User: How can a small helical binder grip a surface where aromatic rings and exposed backbone lie among many charged side chains, mostly acidic? The target is a CDI immunity protein domain-containing protein from Gammaproteobacteria.

Target sequence: MDKIYNELFSQSFPSDEQLVEFALKRHGYCMDNGYYGVTYPDDLDEYEREVEGQCIPEGMLRINYWDGSENESLVSERDYLSALKNYLTRKGNKELARCLTAA

Starting minibinder, 69 residues: NGFEEDAKDPDIRPMIDLREEILKIVASIIYAIYGKKDPKLAERLAAEKRADINMFFVKLIKRYKKAKQ

The predicted pose of the binder on its target:
Amino acid sequence: MDKIYNELFSQSFPSDEQLVEFALKRHGYCMDNGYYGVTYPDDLDEYEREVEGQCIPEGMLRINYWDGSENESLVSERDYLSALKNYLTRKGNKELARCLTAA
Amino acid sequence: NGFEEDAKDPDIRPMIDLREEILKIVASIIYAIYGKKDPKLAERLAAEKRADINMFFVKLIKRYKKAKQ
Repeated sequence: MDKIYNELFSQSFPSDEQLVEFALKRHGYCMDNGYYGVTYPDDLDEYEREVEGQCIPEGMLRINYWDGSENESLVSERDYLSALKNYLTRKGNKELARCLTAA
Repeated sequence: NGFEEDAKDPDIRPMIDLREEILKIVASIIYAIYGKKDPKLAERLAAEKRADINMFFVKLIKRYKKAKQ
């Protein structure tokens, strides 16, 4: 998972600030390459829920990633936020990292 | 490189090209409306729409591939 998160967070879109804003809003995204993205439960459209039978449990989100083929994983929002906070801290962006933690 | 790989299919390539044009148009509109008076809002809205558009095209391409099988 650490390698997947590093790939997910280090793209040119979203930027670090945008990653934080999306996380606080629980707004999904897909990177410009189409392989990496994050989907929250409310990002599923009606077709995905009703016709395709997709479900993302509350408190979880789906990560799309590439490891030689297209992959999906369900992860807890808590683990995702922790990983993003750790990434921003390692990068020296402590102000953005603090936005993800209640003060 | 998911979109670039998908663009190799001549039936999908127009969708990938259209995505790029839509991204440019939507960003241009947002910056025309908000760029001078609230550039921070313009940046946030443009990023939200870019995320929405990218997710939309991933979903569209997946559905096309599934229907083709």

Reply: It has to match shape and charge together. The structures and outcomes here are all computed predictions, not measurements. The binder's third helix crosses target F13, F22, Y29 and C30 and points basic residues at target D45, E48 and E72, while its N-terminal end meets the target loop around N33. Each round mutates the reference, the best binder design so far, and is compared with it.

User: What does A47V/E48R do in the binder's helix 3?

Reply: It is expected to hurt. V47 adds target F13 and F22 to its Q18 contact, but R48 replaces a salt bridge to target K25 with a like-charge encounter. That repulsion may outweigh both the extra packing and a new hydrogen bond to target H27.

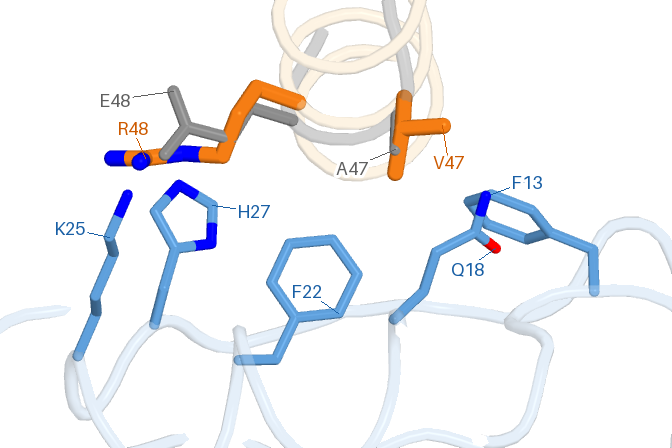
A47V/E48R near target F13, F22, K25 and H27, with old side chains gray, new ones orange and target residues blue. Each close-up shows one of several predicted models, with close polar atoms joined by dashes; the text follows the consensus of the predictions, so the two can differ.

User: And R44M/K65H, on the same helix?

Reply: The pair is predicted to be neutral, so the start remains the reference. M44 keeps target E21, reaches F22 and removes a positive charge near K25. H65 gives up only a glancing contact with target E70, while binder V58 slips off target C30. These small gains and losses may cancel.

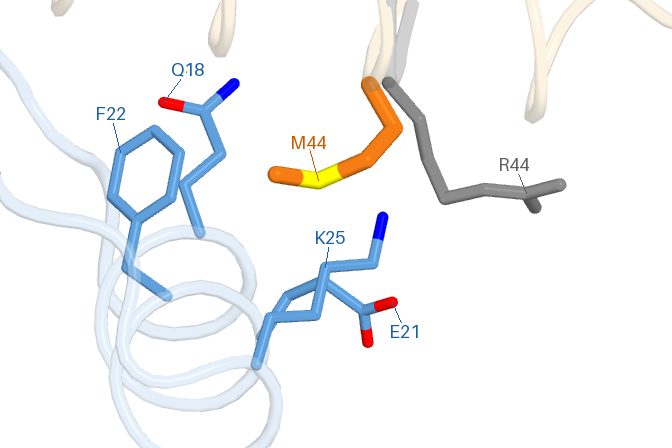
R44M beside target E21, F22 and K25.

User: What about R19M/A51L?

Reply: This variant is far less likely to bind, by the model, and cannot be placed reliably. In the reference, R19 of helix 2 forms a salt bridge with target D32, and A51 of helix 3 nestles against target F13, F22 and Y29. Lost charge pairing, crowding by leucine, or both could be responsible.

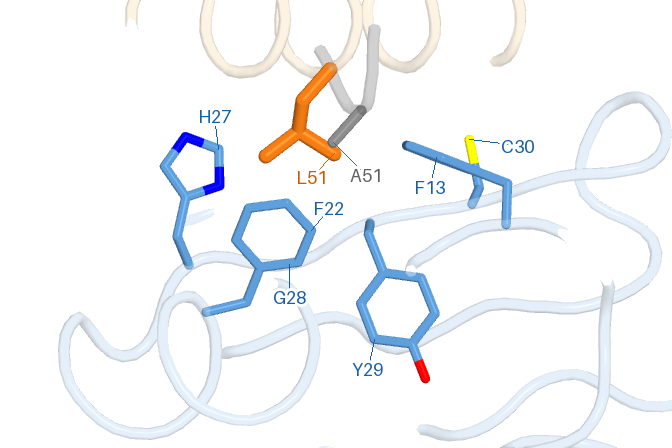
A51L among target F13, F22 and Y29.

User: How does A51S/M55L fare, with its two positions one helical turn apart?

Reply: The modelled interaction gets weaker. S51 hydrogen-bonds to the backbone of target C30 but loses F22, and L55 moves from target G28 and Y29 to C30. Binder D52 also loses its hydrogen bond to target H27. A hydroxyl may suit the aromatic cluster less well than a bare methyl group, and branched leucine may not follow the surface as flexible methionine does.

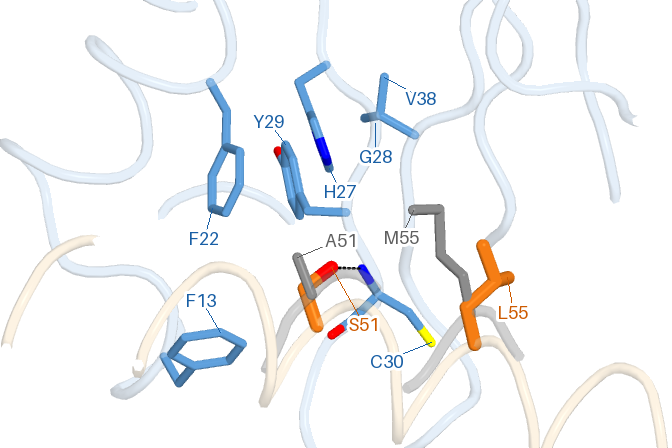
A51S/M55L with target F22, G28, Y29 and C30.

User: What happens with R19H/M55L?

Reply: It is strongly disfavored by the calculation, with no dependable bound arrangement. Histidine is shorter than arginine and mostly uncharged, so it probably cannot keep the bridge to target D32. L55 still allows a pose in the previous round, which casts suspicion on R19H or the combination.

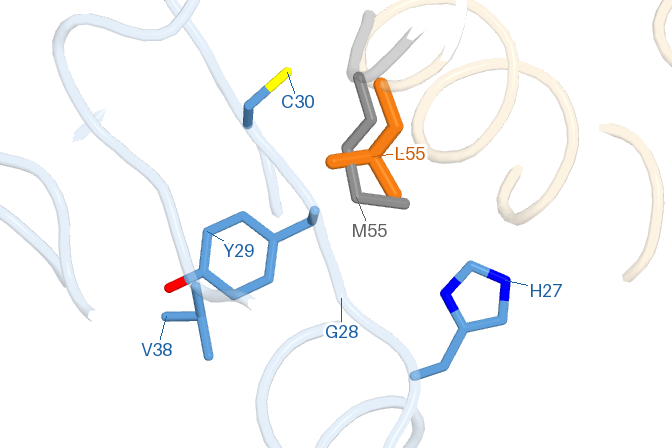
M55L near target G28, Y29 and C30.

User: And E48D/A51L?

Reply: It is expected to hurt badly. The shorter D48 no longer reaches target K25. L51 keeps its aromatic neighbors and adds target H27, but binder G2 and F3 lose their backbone hydrogen bonds to target N33. The bulkier residue may be shifting the whole binder.

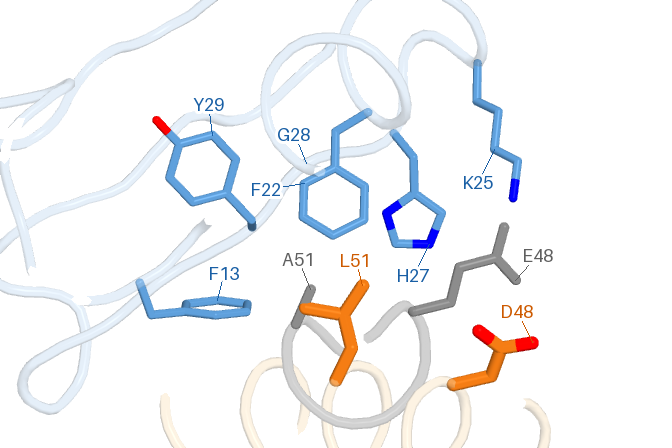
E48D/A51L beside target F13, F22, K25 and Y29.

User: What does K59E/R63I do, farther along helix 3?

Reply: It is predicted to be highly deleterious, and no trustworthy complex emerges. In the reference, K59 bridges to target E48 and hydrogen-bonds to the target D43 backbone, while R63 bridges to target D45 and leans on Y47. An acid and a hydrocarbon presumably suit this acidic patch poorly.

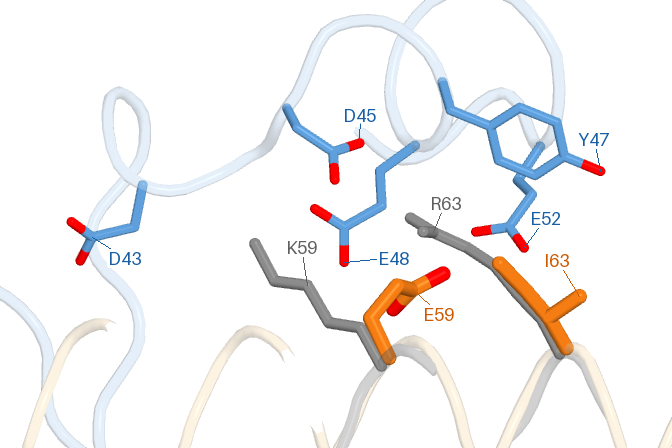
K59E/R63I laid onto the earlier pose, near target D43, D45, Y47 and E48.

User: How about G2S/V58I?

Reply: The modelled interaction stays about the same, and neither mutation is kept. S2, in the N-terminal loop, preserves the backbone hydrogen bond to target N33 and touches Y35. I58, in helix 3, adds target G34 to its C30 contact. More contact does not automatically improve a prediction.

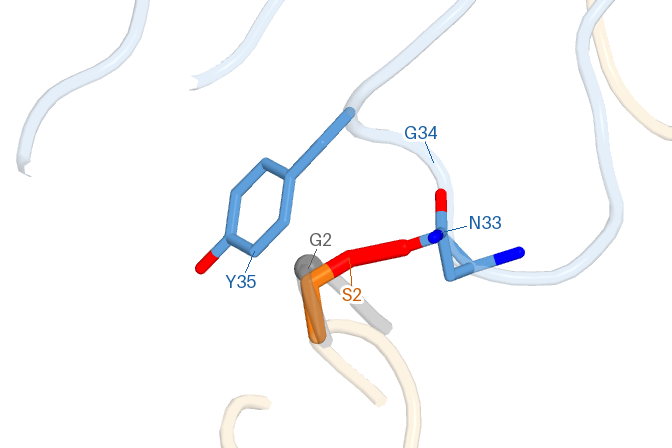
G2S beside target N33, G34 and Y35.

User: What does F3Y do alone, in helix 1?

Reply: It is favored by the calculation and gives the new reference. F3 lies against target D32, N33 and G34, whereas Y3 rests on N33 and Y35, and binder N1 now reaches target W66. The backbone hydrogen bonds to N33 disappear, so the benefit may come from reseating the N-terminus against aromatic residues.

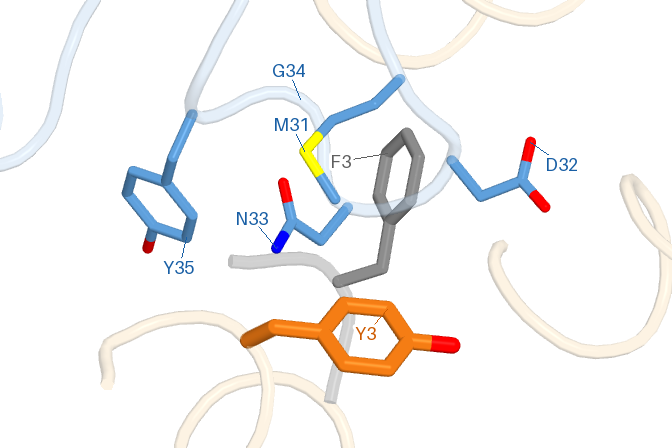
F3Y along target D32, N33, G34 and Y35.

User: With Y3 in place, what does R50A do in helix 3?

Reply: It is predicted to be neutral and is not carried forward. A50 still touches target F13 but loses the salt bridge to D32, which therefore looks dispensable here. A charge pair can add little when water solvates the separate partners nearly as well.

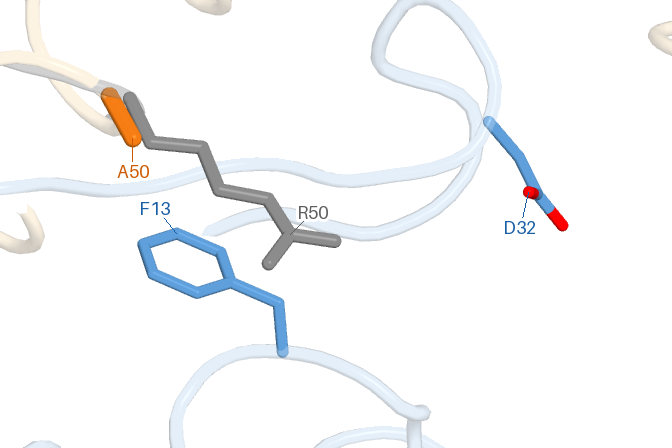
R50A beside target F13 and D32.

User: What about N1W, at the very start of the chain?

Reply: Binding becomes less likely, by the model. W1 loses target W66 and only grazes D32 and N33, suggesting that the large ring cannot sit where asparagine does. Although binder G2 regains its backbone hydrogen bond, binder K62 loses its salt bridge to target E72.

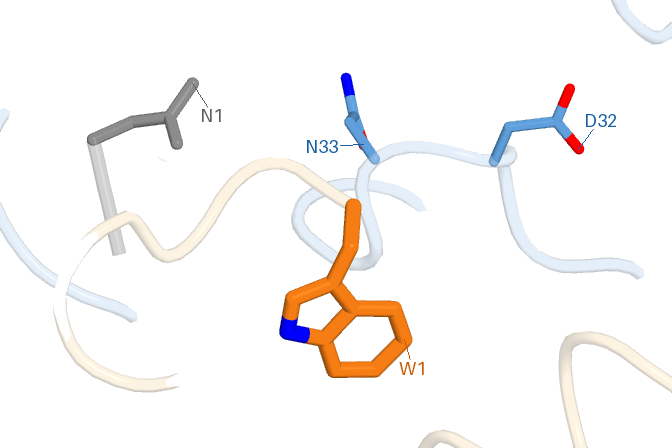
N1W near target D32 and N33, with the old binder laid onto the new pose.

User: And N54V/V58A, in the middle of helix 3?

Reply: The pair is expected to help and joins Y3 in the reference. V54 stays against target C30 but gives up hydrogen bonds to its backbone and to D32. Position 58 shifts from target G34 to N33, which binder I61 now also touches. The smaller alanine may let the helix settle closer, though neither mutation is isolated.

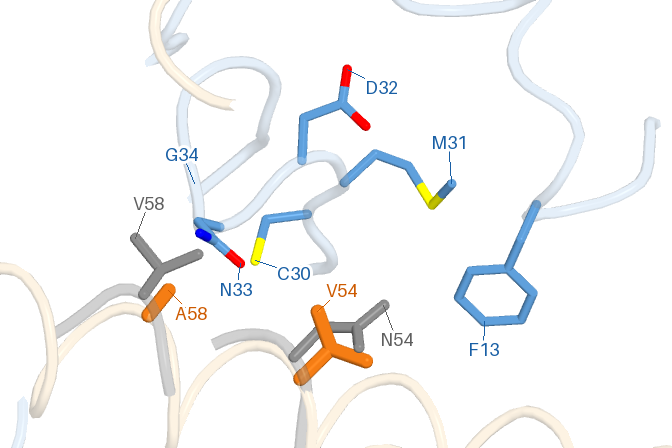
N54V/V58A near target C30, D32, N33 and G34.

User: What follows from Y3T/V54N?

Reply: The modelled interaction gets stronger, so the reference now carries T3, N54 and A58. T3 keeps target D32 and Y35, although it and binder A58 both leave target N33. N54 recovers its hydrogen bond to the target C30 backbone. That bond, the compact threonine, or both may explain the gain.

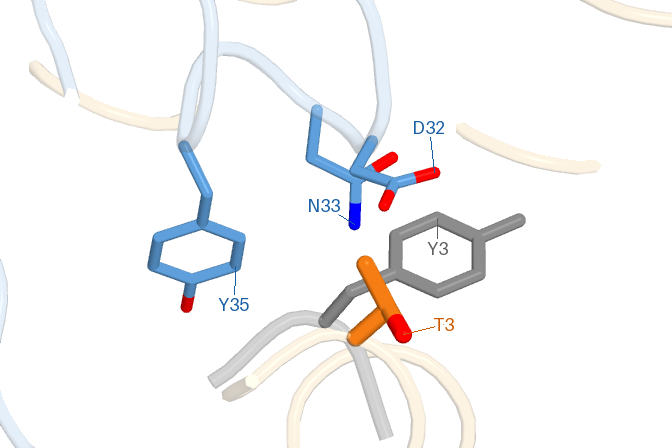
Y3T beside target D32, N33 and Y35.

User: How does A51H fare?

Reply: It is strongly disfavored by the calculation. H51 retains target F13, F22 and Y29, adds P14 and hydrogen-bonds to the C30 backbone, so the contacts alone do not explain the result. Burying a larger, polar ring where a methyl group fits is a plausible cost, and limited room would also fit both variants with leucine here.

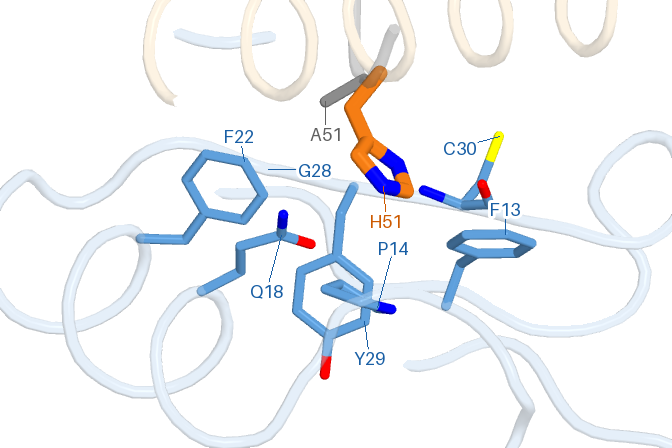
A51H among target F13, P14, F22, Y29 and C30.

User: What about K62H, late in helix 3?

Reply: It is predicted to be deleterious. H62 avoids the like charge of target R62, but loses the salt bridge to target E72 and only brushes E52. Lysine's attraction apparently outweighs its repulsion.

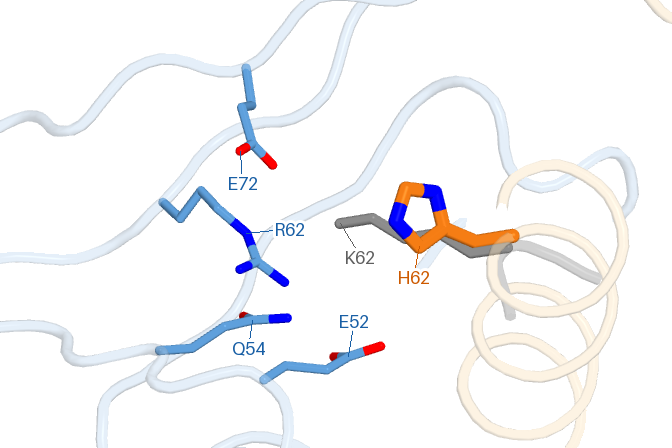
K62H near target E52, R62 and E72.

User: And D6P/R50E?

Reply: This variant is less likely to bind, by the model. D6, in helix 1, hydrogen-bonds to target N33 and Y35; proline merely touches Y35 and may distort the helix. Binder N1 also loses target D32 and W66. E50 stays on target F13, but its reversed charge could contribute.

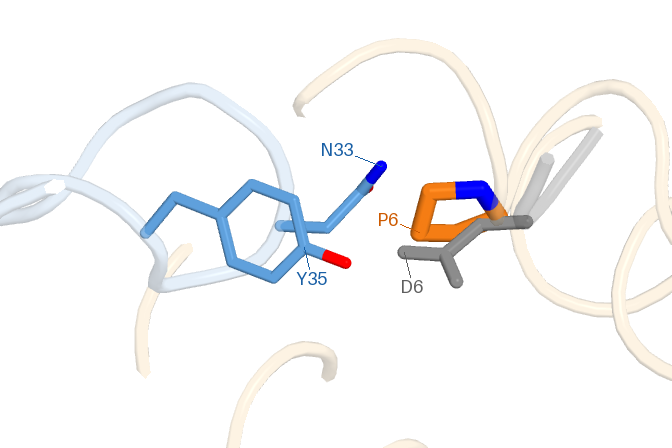
D6P beside target N33 and Y35.

User: What does T3Y/R19Q do?

Reply: It is expected to hurt. Y3 and binder A58 regain contact with target N33, but Q19 hardly reaches that residue, to which R19 donates a hydrogen bond. Losing that bond may matter, or threonine may suit this background better than tyrosine.

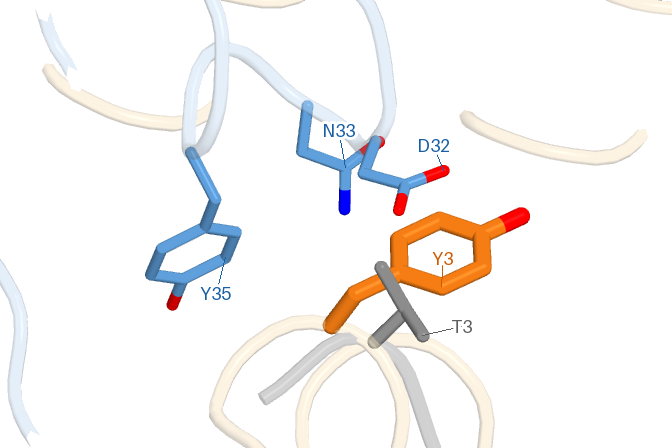
T3Y with target D32, N33 and Y35.

User: How about N1S/D6E?

Reply: The modelled interaction gets weaker. S1 loses the hydrogen bond to target D32 and the packing against Y35 and W66. E6 loses the hydrogen bonds to target N33 and Y35 and lies near the like charge of target E70. These polar contacts seem sensitive to side-chain length.

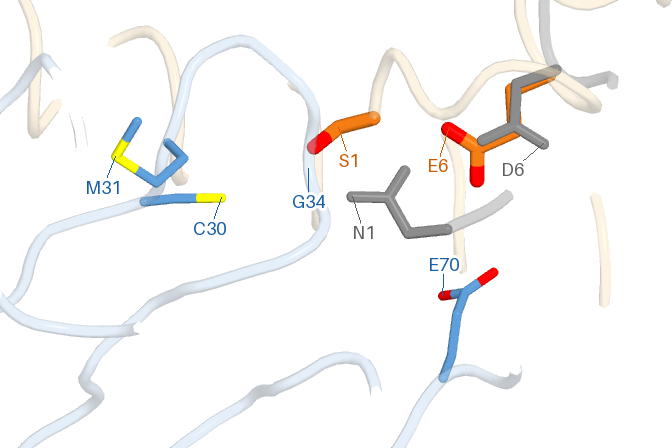
N1S/D6E near target G34 and E70, with the old binder laid onto the new pose.

User: And E43K/R63K, at opposite ends of helix 3?

Reply: The pair is disfavored by the calculation. Binder position 43 only skims the target either way. K63 keeps the salt bridge to target E52 but loses D45 and Y47, so the absence of arginine's broad guanidinium group is the likelier cause.

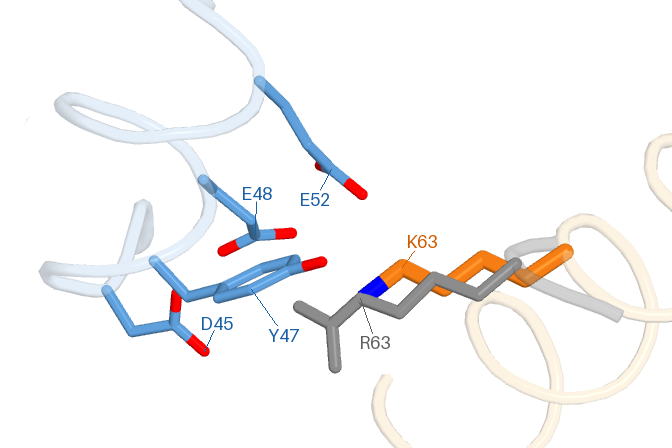
R63K near target D45, Y47 and E52.

User: Which design is best overall?

Reply: The one from the Y3T/V54N round, which differs from the start by F3T/V58A. It is far more likely to bind than the start, by the model, and its interface is predicted with confidence.

Final sequence: NGTEEDAKDPDIRPMIDLREEILKIVASIIYAIYGKKDPKLAERLAAEKRADINMFFAKLIKRYKKAKQ

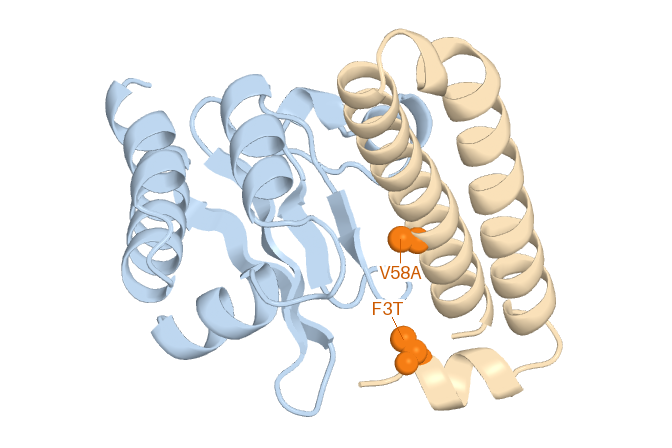
The whole final complex, target pale blue and binder pale orange, with side chains that differ from the start as orange spheres.

User: What does this target want from a binder?

Reply: The predictions favor a helix with a small residue at its center and matching charges on either side. Alanine suits binder position 51, against target F13, F22 and Y29. Nearby, binder E48 reaches target K25, binder N54 hydrogen-bonds to the target C30 backbone, and binder M55 covers target G28 and Y29. Long basic side chains at binder 59, 62 and 63 meet target D45, E48, E52 and E72.

At the target loop from D32 to Y35, the predictions favor compact polar binder residues, N1, T3 and D6, supported by R19 and accompanied by a small A58. Many of these preferences rest on paired mutations and remain inferences. Binder positions 2, 44, 50 and 65 tolerate some change.

The calculation disfavors bulk at binder 51, tryptophan at 1, and variants that put proline or a longer acid at 6, replace R19 or weaken the charge pairing at 48, 59, 62 and 63.